A phenylalanine on a β-strand, with arginines to either side, is the landmark of this site on a jacalin-type lectin domain-containing protein from a Solirubrobacterales bacterium. All structures here are generated by a model, and the effects on binding are predicted from them, not measured.

Target: MTLLATSFAIAARALYVHDEGRLRYIGSSGSLLREEGVATGTLPGQLQVHFFYSGASTTIKASFTIRGNGWSLSGEGRGTLNNPNSASPSFRGPMSITSGTGRYAHAHGKGELFGVFYRRRHYALTVQTLGQLHY

Starting minibinder: MSIKVVSGDGATKTVPADVSDERLRAIARSALPSKGGSLLLRDEDGQPLFASIRVDSDDSDEEREALAELAFQIARSVLRRL

Computed backbone of the complex, before any changes:
Amino acid sequence: MTLLATSFAIAARALYVHDEGRLRYIGSSGSLLREEGVATGTLPGQLQVHFFYSGASTTIKASFTIRGNGWSLSGEGRGTLNNPNSASPSFRGPMSITSGTGRYAHAHGKGELFGVFYRRRHYALTVQTLGQLHY
Amino acid sequence: MSIKVVSGDGATKTVPADVSDERLRAIARSALPSKGGSLLLRDEDGQPLFASIRVDSDDSDEEREALAELAFQIARSVLRRL
Repeated sequence: MTLLATSFAIAARALYVHDEGRLRYIGSSGSLLREEGVATGTLPGQLQVHFFYSGASTTIKASFTIRGNGWSLSGEGRGTLNNPNSASPSFRGPMSITSGTGRYAHAHGKGELFGVFYRRRHYALTVQTLGQLHY
Repeated sequence: MSIKVVSGDGATKTVPADVSDERLRAIARSALPSKGGSLLLRDEDGQPLFASIRVDSDDSDEEREALAELAFQIARSVLRRL
């Protein structure tokens, strides 16, 4: 019986994601903050993040795209800022990978985002992601 | 299973999966460098589980405590996802 082989073809395209992004501020418009940089780890590539932040809320939302050679992955995340008035506010929250291109054209995934903004370094940002990707 | 917490000066501490939250917080706090740098988490084989949490030499004690709490949250999340 080949039931295991066909089921395993789906499972053989699962990947545990450990990524770090090191990003710099490139601009803002209203509630939108744009950061770009490099992702390293399981899914290395060029990283773009758009943060959406209302001044009346400690909640932030993010959309992101990672681009590698011949592929891309996009998704969303959100979190609540800890110590939002400090020089190094941090956040944690859920994330999902919702679309991709190339080898990841049917990708989806979920996990967590952890991040720190460094206000004294012109809003530089480090993020780490822990999650699982199916493609 | 366990993870390894590597402090900025290279010191390594092995932490079992069933570690208490209180002890894991203390380990994370002690691993952050006082003069800036980073701390790493690794699996039993030494492979990275996430990159580093950056601490600047200019960070206040309050900021360092918040980063230590973040490091604890990442480590606990890694241990739970196994």

That phenylalanine is the target's F114, and the binder's second helix lies across it. A binder loop runs past the target's H18 and Q128, and acidic binder residues face its R120 and R121. Every binder residue we discuss lies between positions 48 and 81, and every target residue outside that range. Each mutant is compared with its parent, the best design so far.

## Mutant 1: S60Y and E63N

The binder's loop residue S60 has no stable contact. E63, on the second helix, forms a salt bridge with the target's R120 and a hydrogen bond to the A87 backbone. The model predicts impaired binding and cannot place the mutant reliably. Losing the charge may matter, but so may the added tyrosine.

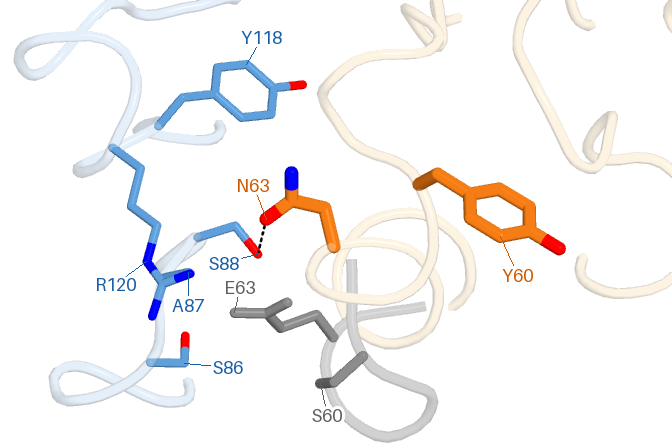
E63N and S60Y near target S86, A87, S88, Y118 and R120, with old side chains gray, new ones orange and target residues blue. Each close-up shows one of several predicted models, with close polar atoms joined by dashes; the text goes by what most predictions agree on, which may be fewer bonds.

## Mutant 2: R54A and A66D

R54, on a binder strand, lies against the target's Y118 and makes a backbone hydrogen bond with it, close to the like charges of R22 and R121. Helix residue A66 grazes N83. Predicted binding falls below the parent's, again with no trustworthy pose. Any relief of repulsion is presumably outweighed by lost packing or the new aspartate.

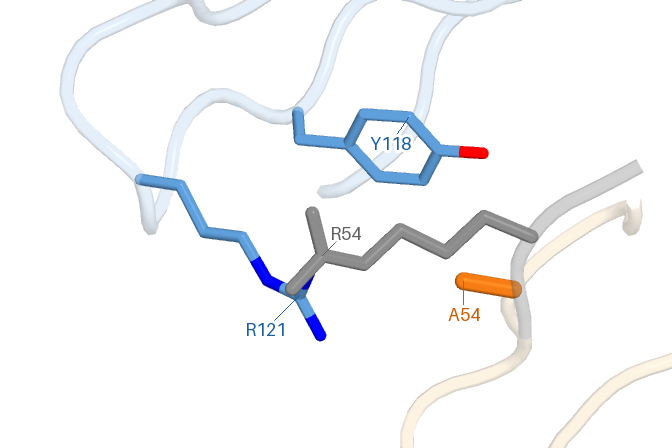
R54A with target Y118 and R121.

## Mutant 3: F50S

The binder's loop residue F50 rests on the target's Q128. In silico, the replacement looks like a large upgrade, and it becomes the parent. Serine only brushes H18, Q128 and L130, but the binder shifts: L49 and A51 gain backbone hydrogen bonds to Y16 and Q128, while R54 loses its bond to Y118 and D56 its salt bridge to R121. The ring probably kept the loop from settling against the target's strands. A smaller side chain can help by letting its neighbours make the contacts.

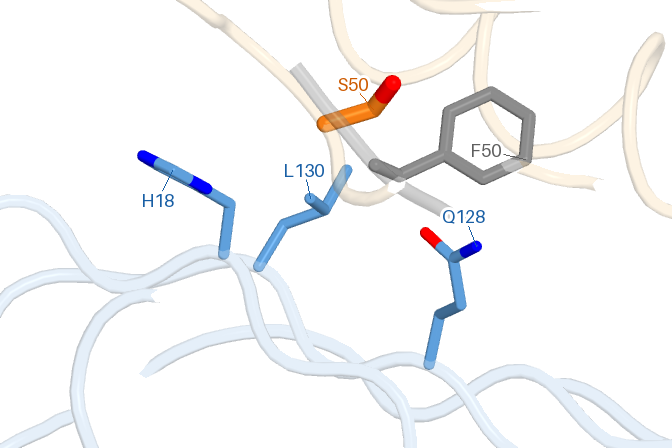
F50S with target H18, Q128 and L130.

## Mutant 4: L49Y

L49, in the same loop, now hydrogen-bonds through its backbone to the target's Y16. The mutant is predicted to bind more loosely than the parent. Tyrosine packs against H18, Q128 and L130, but the pose moves, the Y16 bond goes, and A51 loses its hold on D19, E20 and Q128. The ring's contacts seem a poor exchange for the loop's seating.

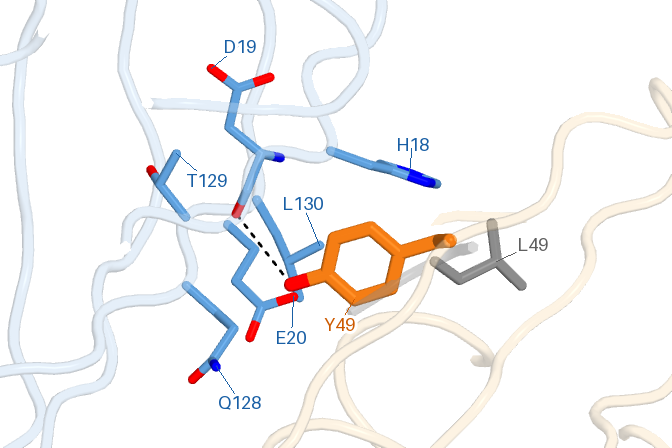
L49Y with target H18, D19, E20, Q128 and L130, the old binder overlaid on the new pose.

## Mutant 5: L49Y and E62Q

L49, bonded to the target's Y16, is replaced again, along with helix residue E62, which touches A87 and hydrogen-bonds to its backbone. The model predicts essentially unaltered binding. Y49 lies on H18, Q62 hydrogen-bonds to N83, and in the shifted pose S52 bonds to E20 as A51 loses its contacts. Comparison with mutant 4 suggests that E62Q offsets the tyrosine's cost, but neither is kept.

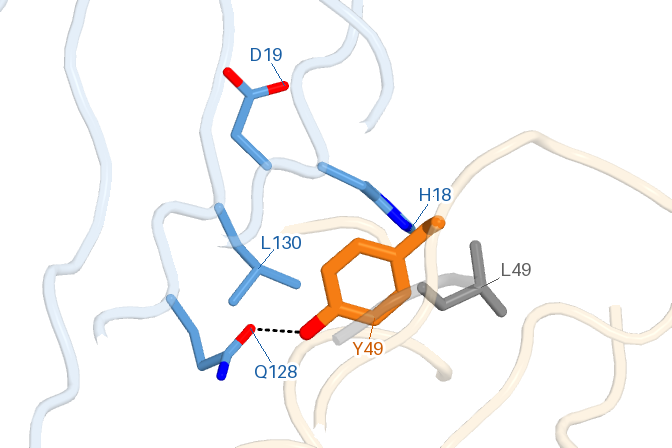
L49Y with target H18, D19, Q128 and L130, the old binder overlaid on the new pose.

## Mutant 6: D59S and A66M

The binder's loop residue D59 forms a salt bridge with the target's R121, and A66 sits on V116. Scoring places predicted binding below the parent's. S59 hardly reaches R121. M66 touches S88 and V116, while E62 loses its packing on A87 and L70 on G115. Methionine may prop the helix away, although the reduced contact at 59 could also be responsible.

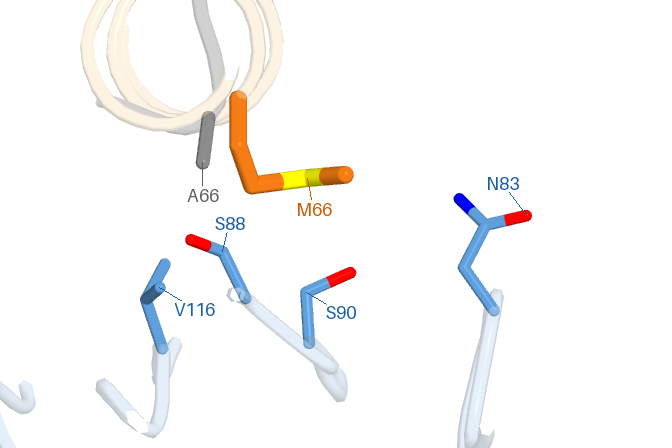
A66M with target N83, S88, S90 and V116.

## Mutant 7: P48T and S77E

The binder's loop residue P48 leans on the target's H18. Helix residue S77 hydrogen-bonds to E112 and touches F114. Computationally, this is a large downgrade. T48 makes no lasting contact, and L49 loses its bond to Y16. E77 gains a salt bridge to R92 but sits beside the negative E112. A loosened loop and charge repulsion are both plausible causes.

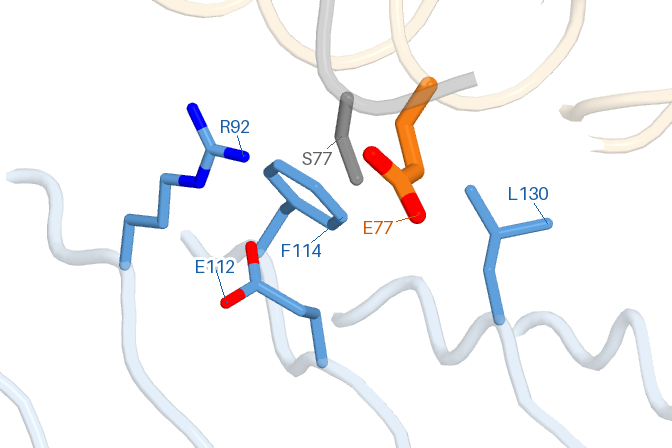
S77E with target R92, E112, F114 and L130.

## Mutant 8: S50H and S77D

The binder's S50 skims the target's H18, Q128 and L130, while S77 bonds to E112 and touches F114. Binding is expected to be far looser, and no dependable pose emerges. The pair restores a ring at 50 and again puts an acid near E112, so either could be the cause.

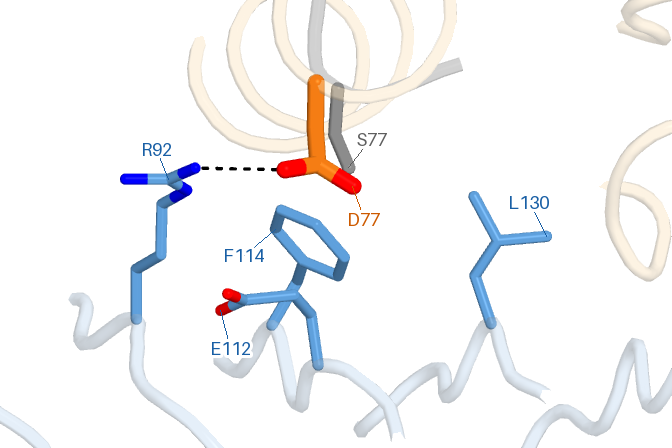
S77D with target R92, E112, F114 and L130.

## Mutant 9: Q73D and I74M

On the helix, Q73 hydrogen-bonds to the target's R92 and lies against it and F114, while I74 touches F114 and Q128. The model predicts improved binding, and both replacements enter the parent. D73 keeps the packing and forms a salt bridge with R92. The longer, flexible M74 extends its reach to L130. Both changes make chemical sense, and we cannot divide the credit.

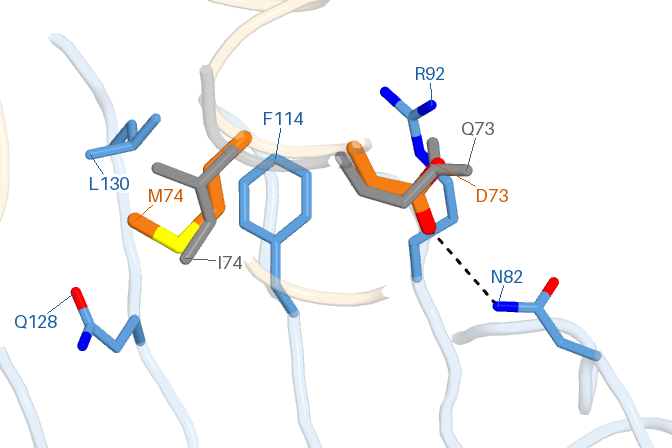
Q73D and I74M with target N82, R92, F114, Q128 and L130.

## Mutant 10: P48T and A66Q

The binder's P48 now both touches the target's H18 and makes a backbone hydrogen bond with it; A66 rests on V116. Predicted binding lands far below the parent's. T48 loses contact, Q66 only grazes N82 and N83, and the pose shifts, breaking the L49–Y16 bond. That bond also vanishes in mutant 7, hinting that proline's rigidity holds the loop in shape, though P48T is not tested alone.

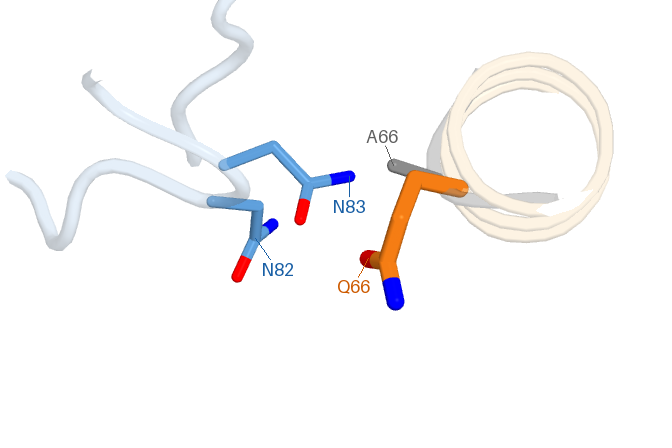
A66Q with target N82 and N83, the old binder overlaid on the new pose.

## Mutant 11: E63D

Helix residue E63 touches the target's Y118 and R121 and forms a salt bridge with the latter. In silico, shortening it looks like a wash, and the parent stays. D63 keeps the bridge and the Y118 contact and adds a hydrogen bond to S88. Either acid appears to serve.

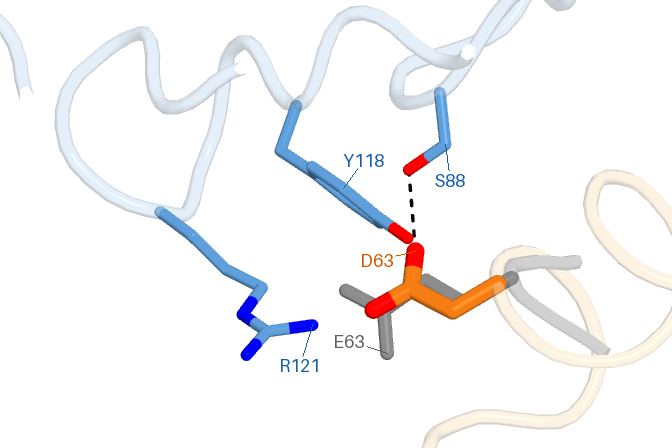
E63D with target S88, Y118 and R121.

## Mutant 12: M74W

The binder's M74 fits against the target's F114, Q128 and L130. The mutant is predicted to bind far more loosely and has no reliable pose. Tryptophan's rigid double ring is probably too large for a space that methionine can bend into.

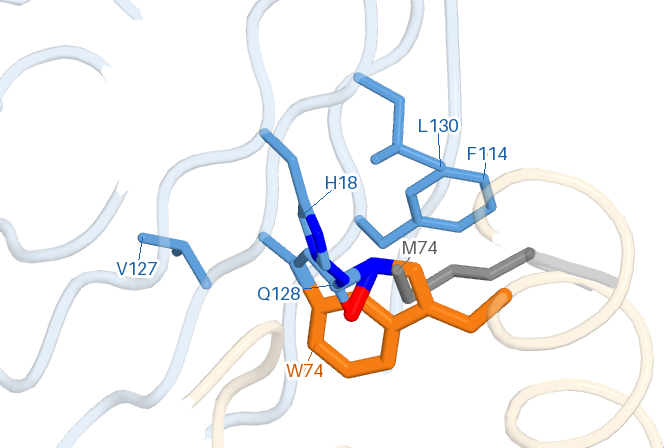
M74W with target H18, F114, V127, Q128 and L130.

## Mutant 13: S77Y and R81S

Both helix residues engage the target's E112, S77 by a hydrogen bond and R81 by a salt bridge. The model predicts little change in binding, so the parent stays. Y77 spreads over E112, F114 and L130, while S81 makes no steady contact. New packing may compensate for the lost polar bonds, and position 77 evidently has room for a ring.

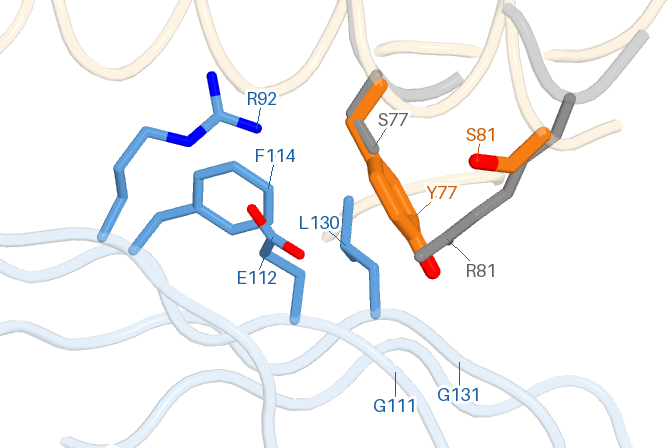
S77Y and R81S with target R92, E112, F114 and L130.

## Mutant 14: L49Y and M74I

The binder's L49 touches and bonds to the target's Y16, and M74 spans F114, Q128 and L130. Scoring puts predicted binding far below the parent's. I74 no longer reaches L130, and Y49 moves onto that residue, abandoning Y16. P48 and A51 lose packing, and R81 its salt bridge. L49Y is unfavorable alone in an earlier parent, so we cannot assign the drop to isoleucine.

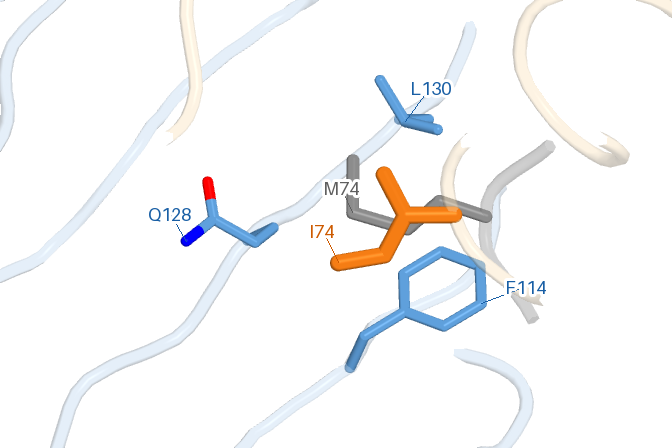
M74I with target F114, Q128 and L130.

## Mutant 15: D59F and E63D

The binder's D59 and E63 both form salt bridges with the target's R121, and E63 also touches Y118. Computationally, the pair is an upgrade, and it becomes the parent. F59 packs against Y118 and R121, D63 hydrogen-bonds to S88, and R54 gains a backbone bond to E20. Since E63D alone is neutral in the same parent, phenylalanine probably drives the gain. Arginine offers a flat face and a hydrocarbon stem as well as a charge, and a ring can exploit both.

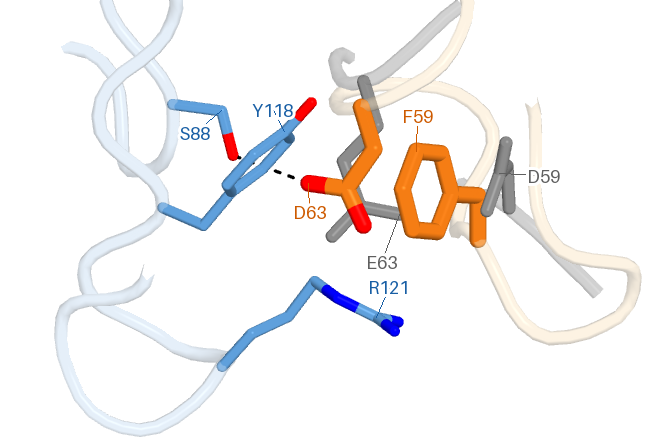
D59F and E63D with target S88, Y118 and R121.

## Mutant 16: S50R and D73Q

The binder's S50 lightly touches the target's H18 and L130, and D73 pairs with R92 beside F114. Binding is expected to be far looser. R50 barely meets H18, and P48 and L49 lose their backbone bonds. Q73 trades the salt bridge for a hydrogen bond, and the binder's R80 now lies close to the positive R92. Crowding in the loop and loss of the acid may both contribute.

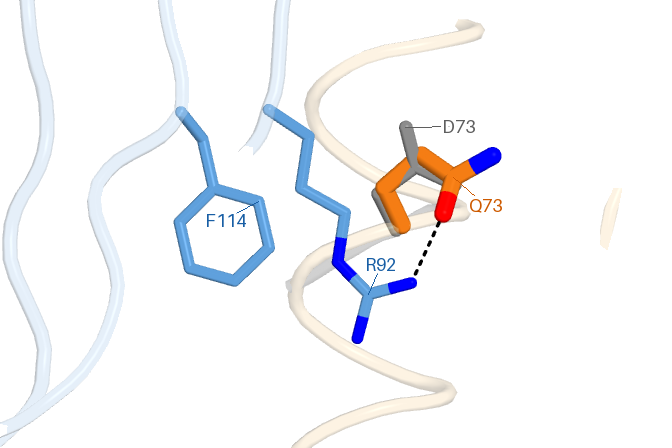
D73Q with target R92 and F114.

## Mutant 17: L49T and D56F

The binder's L49 bonds to the target's Y16, and loop residue D56 forms salt bridges with R22 and R121. The model predicts greatly impaired binding. T49 loses contact, and the backbone bond to H18 passes from P48 to S50. F56 touches R22 but cannot balance either charge. Both the rearranged loop and the lost bridges are likely costs.

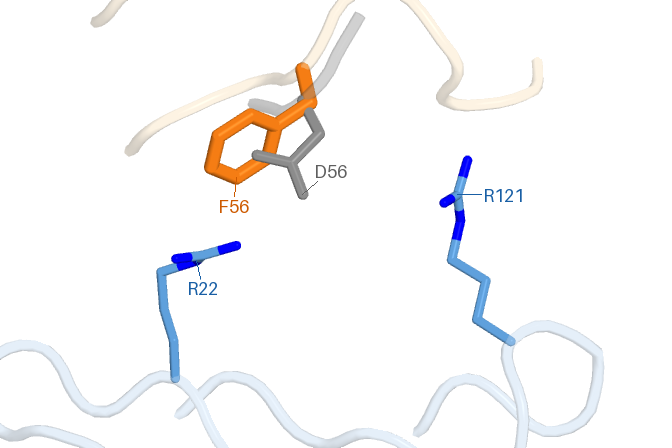
D56F with target R22 and R121.

## Mutant 18: D73E

Helix residue D73 lies against the target's R92 and F114, forming a salt bridge with the arginine. Predicted binding is level with the parent's, so aspartate stays. E73 keeps the same contacts, although the binder's R80 comes near R92. Side-chain length seems to matter little between these acids.

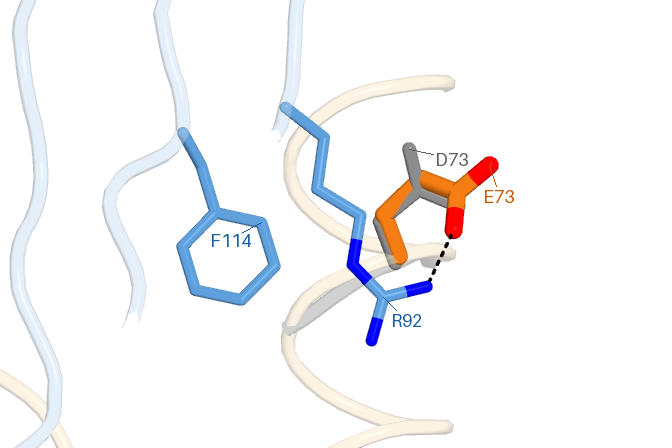
D73E with target R92 and F114.

## What the target asks of a binder

The best design is mutant 15, carrying F50S, D59F, E63D, Q73D and I74M. It has a confidently modelled interface and is predicted to bind far better than the start.

Final sequence: MSIKVVSGDGATKTVPADVSDERLRAIARSALPSKGGSLLLRDEDGQPLSASIRVDSDFSDEDREALAELAFDMARSVLRRL

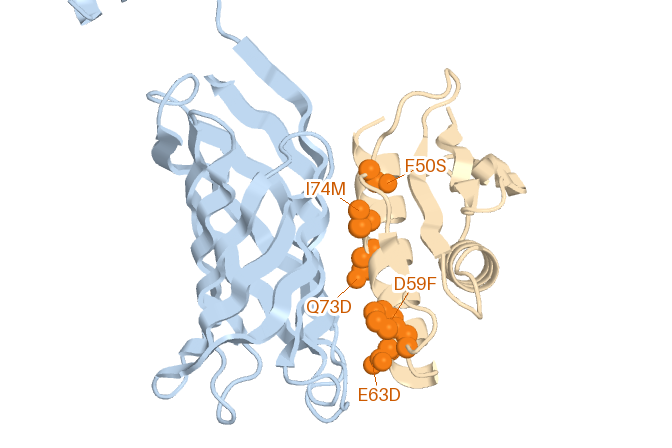
The final complex, with the target pale blue, the binder pale orange and side chains that differ from the start as orange spheres.

The predictions favor a binder loop whose backbone lies close to the target's Y16, H18 and Q128. Proline at 48, leucine at 49 and a small serine at 50 suit it. Every mutant that enlarges residue 50 or replaces P48 fares much worse, though each carries a second replacement.

Along the helix, they favor nonpolar cover for the target's V116, F114 and L130, supplied by the binder's A66, L67, L70 and flexible M74, with either acid at 73 facing R92. Around the target's Y118 and R121, they favor an aromatic ring at 59, with D56 and D58 keeping the salt bridges and D63 bonding to S88.

The predictions argue against tryptophan at 74 and tyrosine alone at 49. Less certainly, they discourage larger or charged residues at 66, loss of the acid at 56, and an acid at 77 beside the target's E112.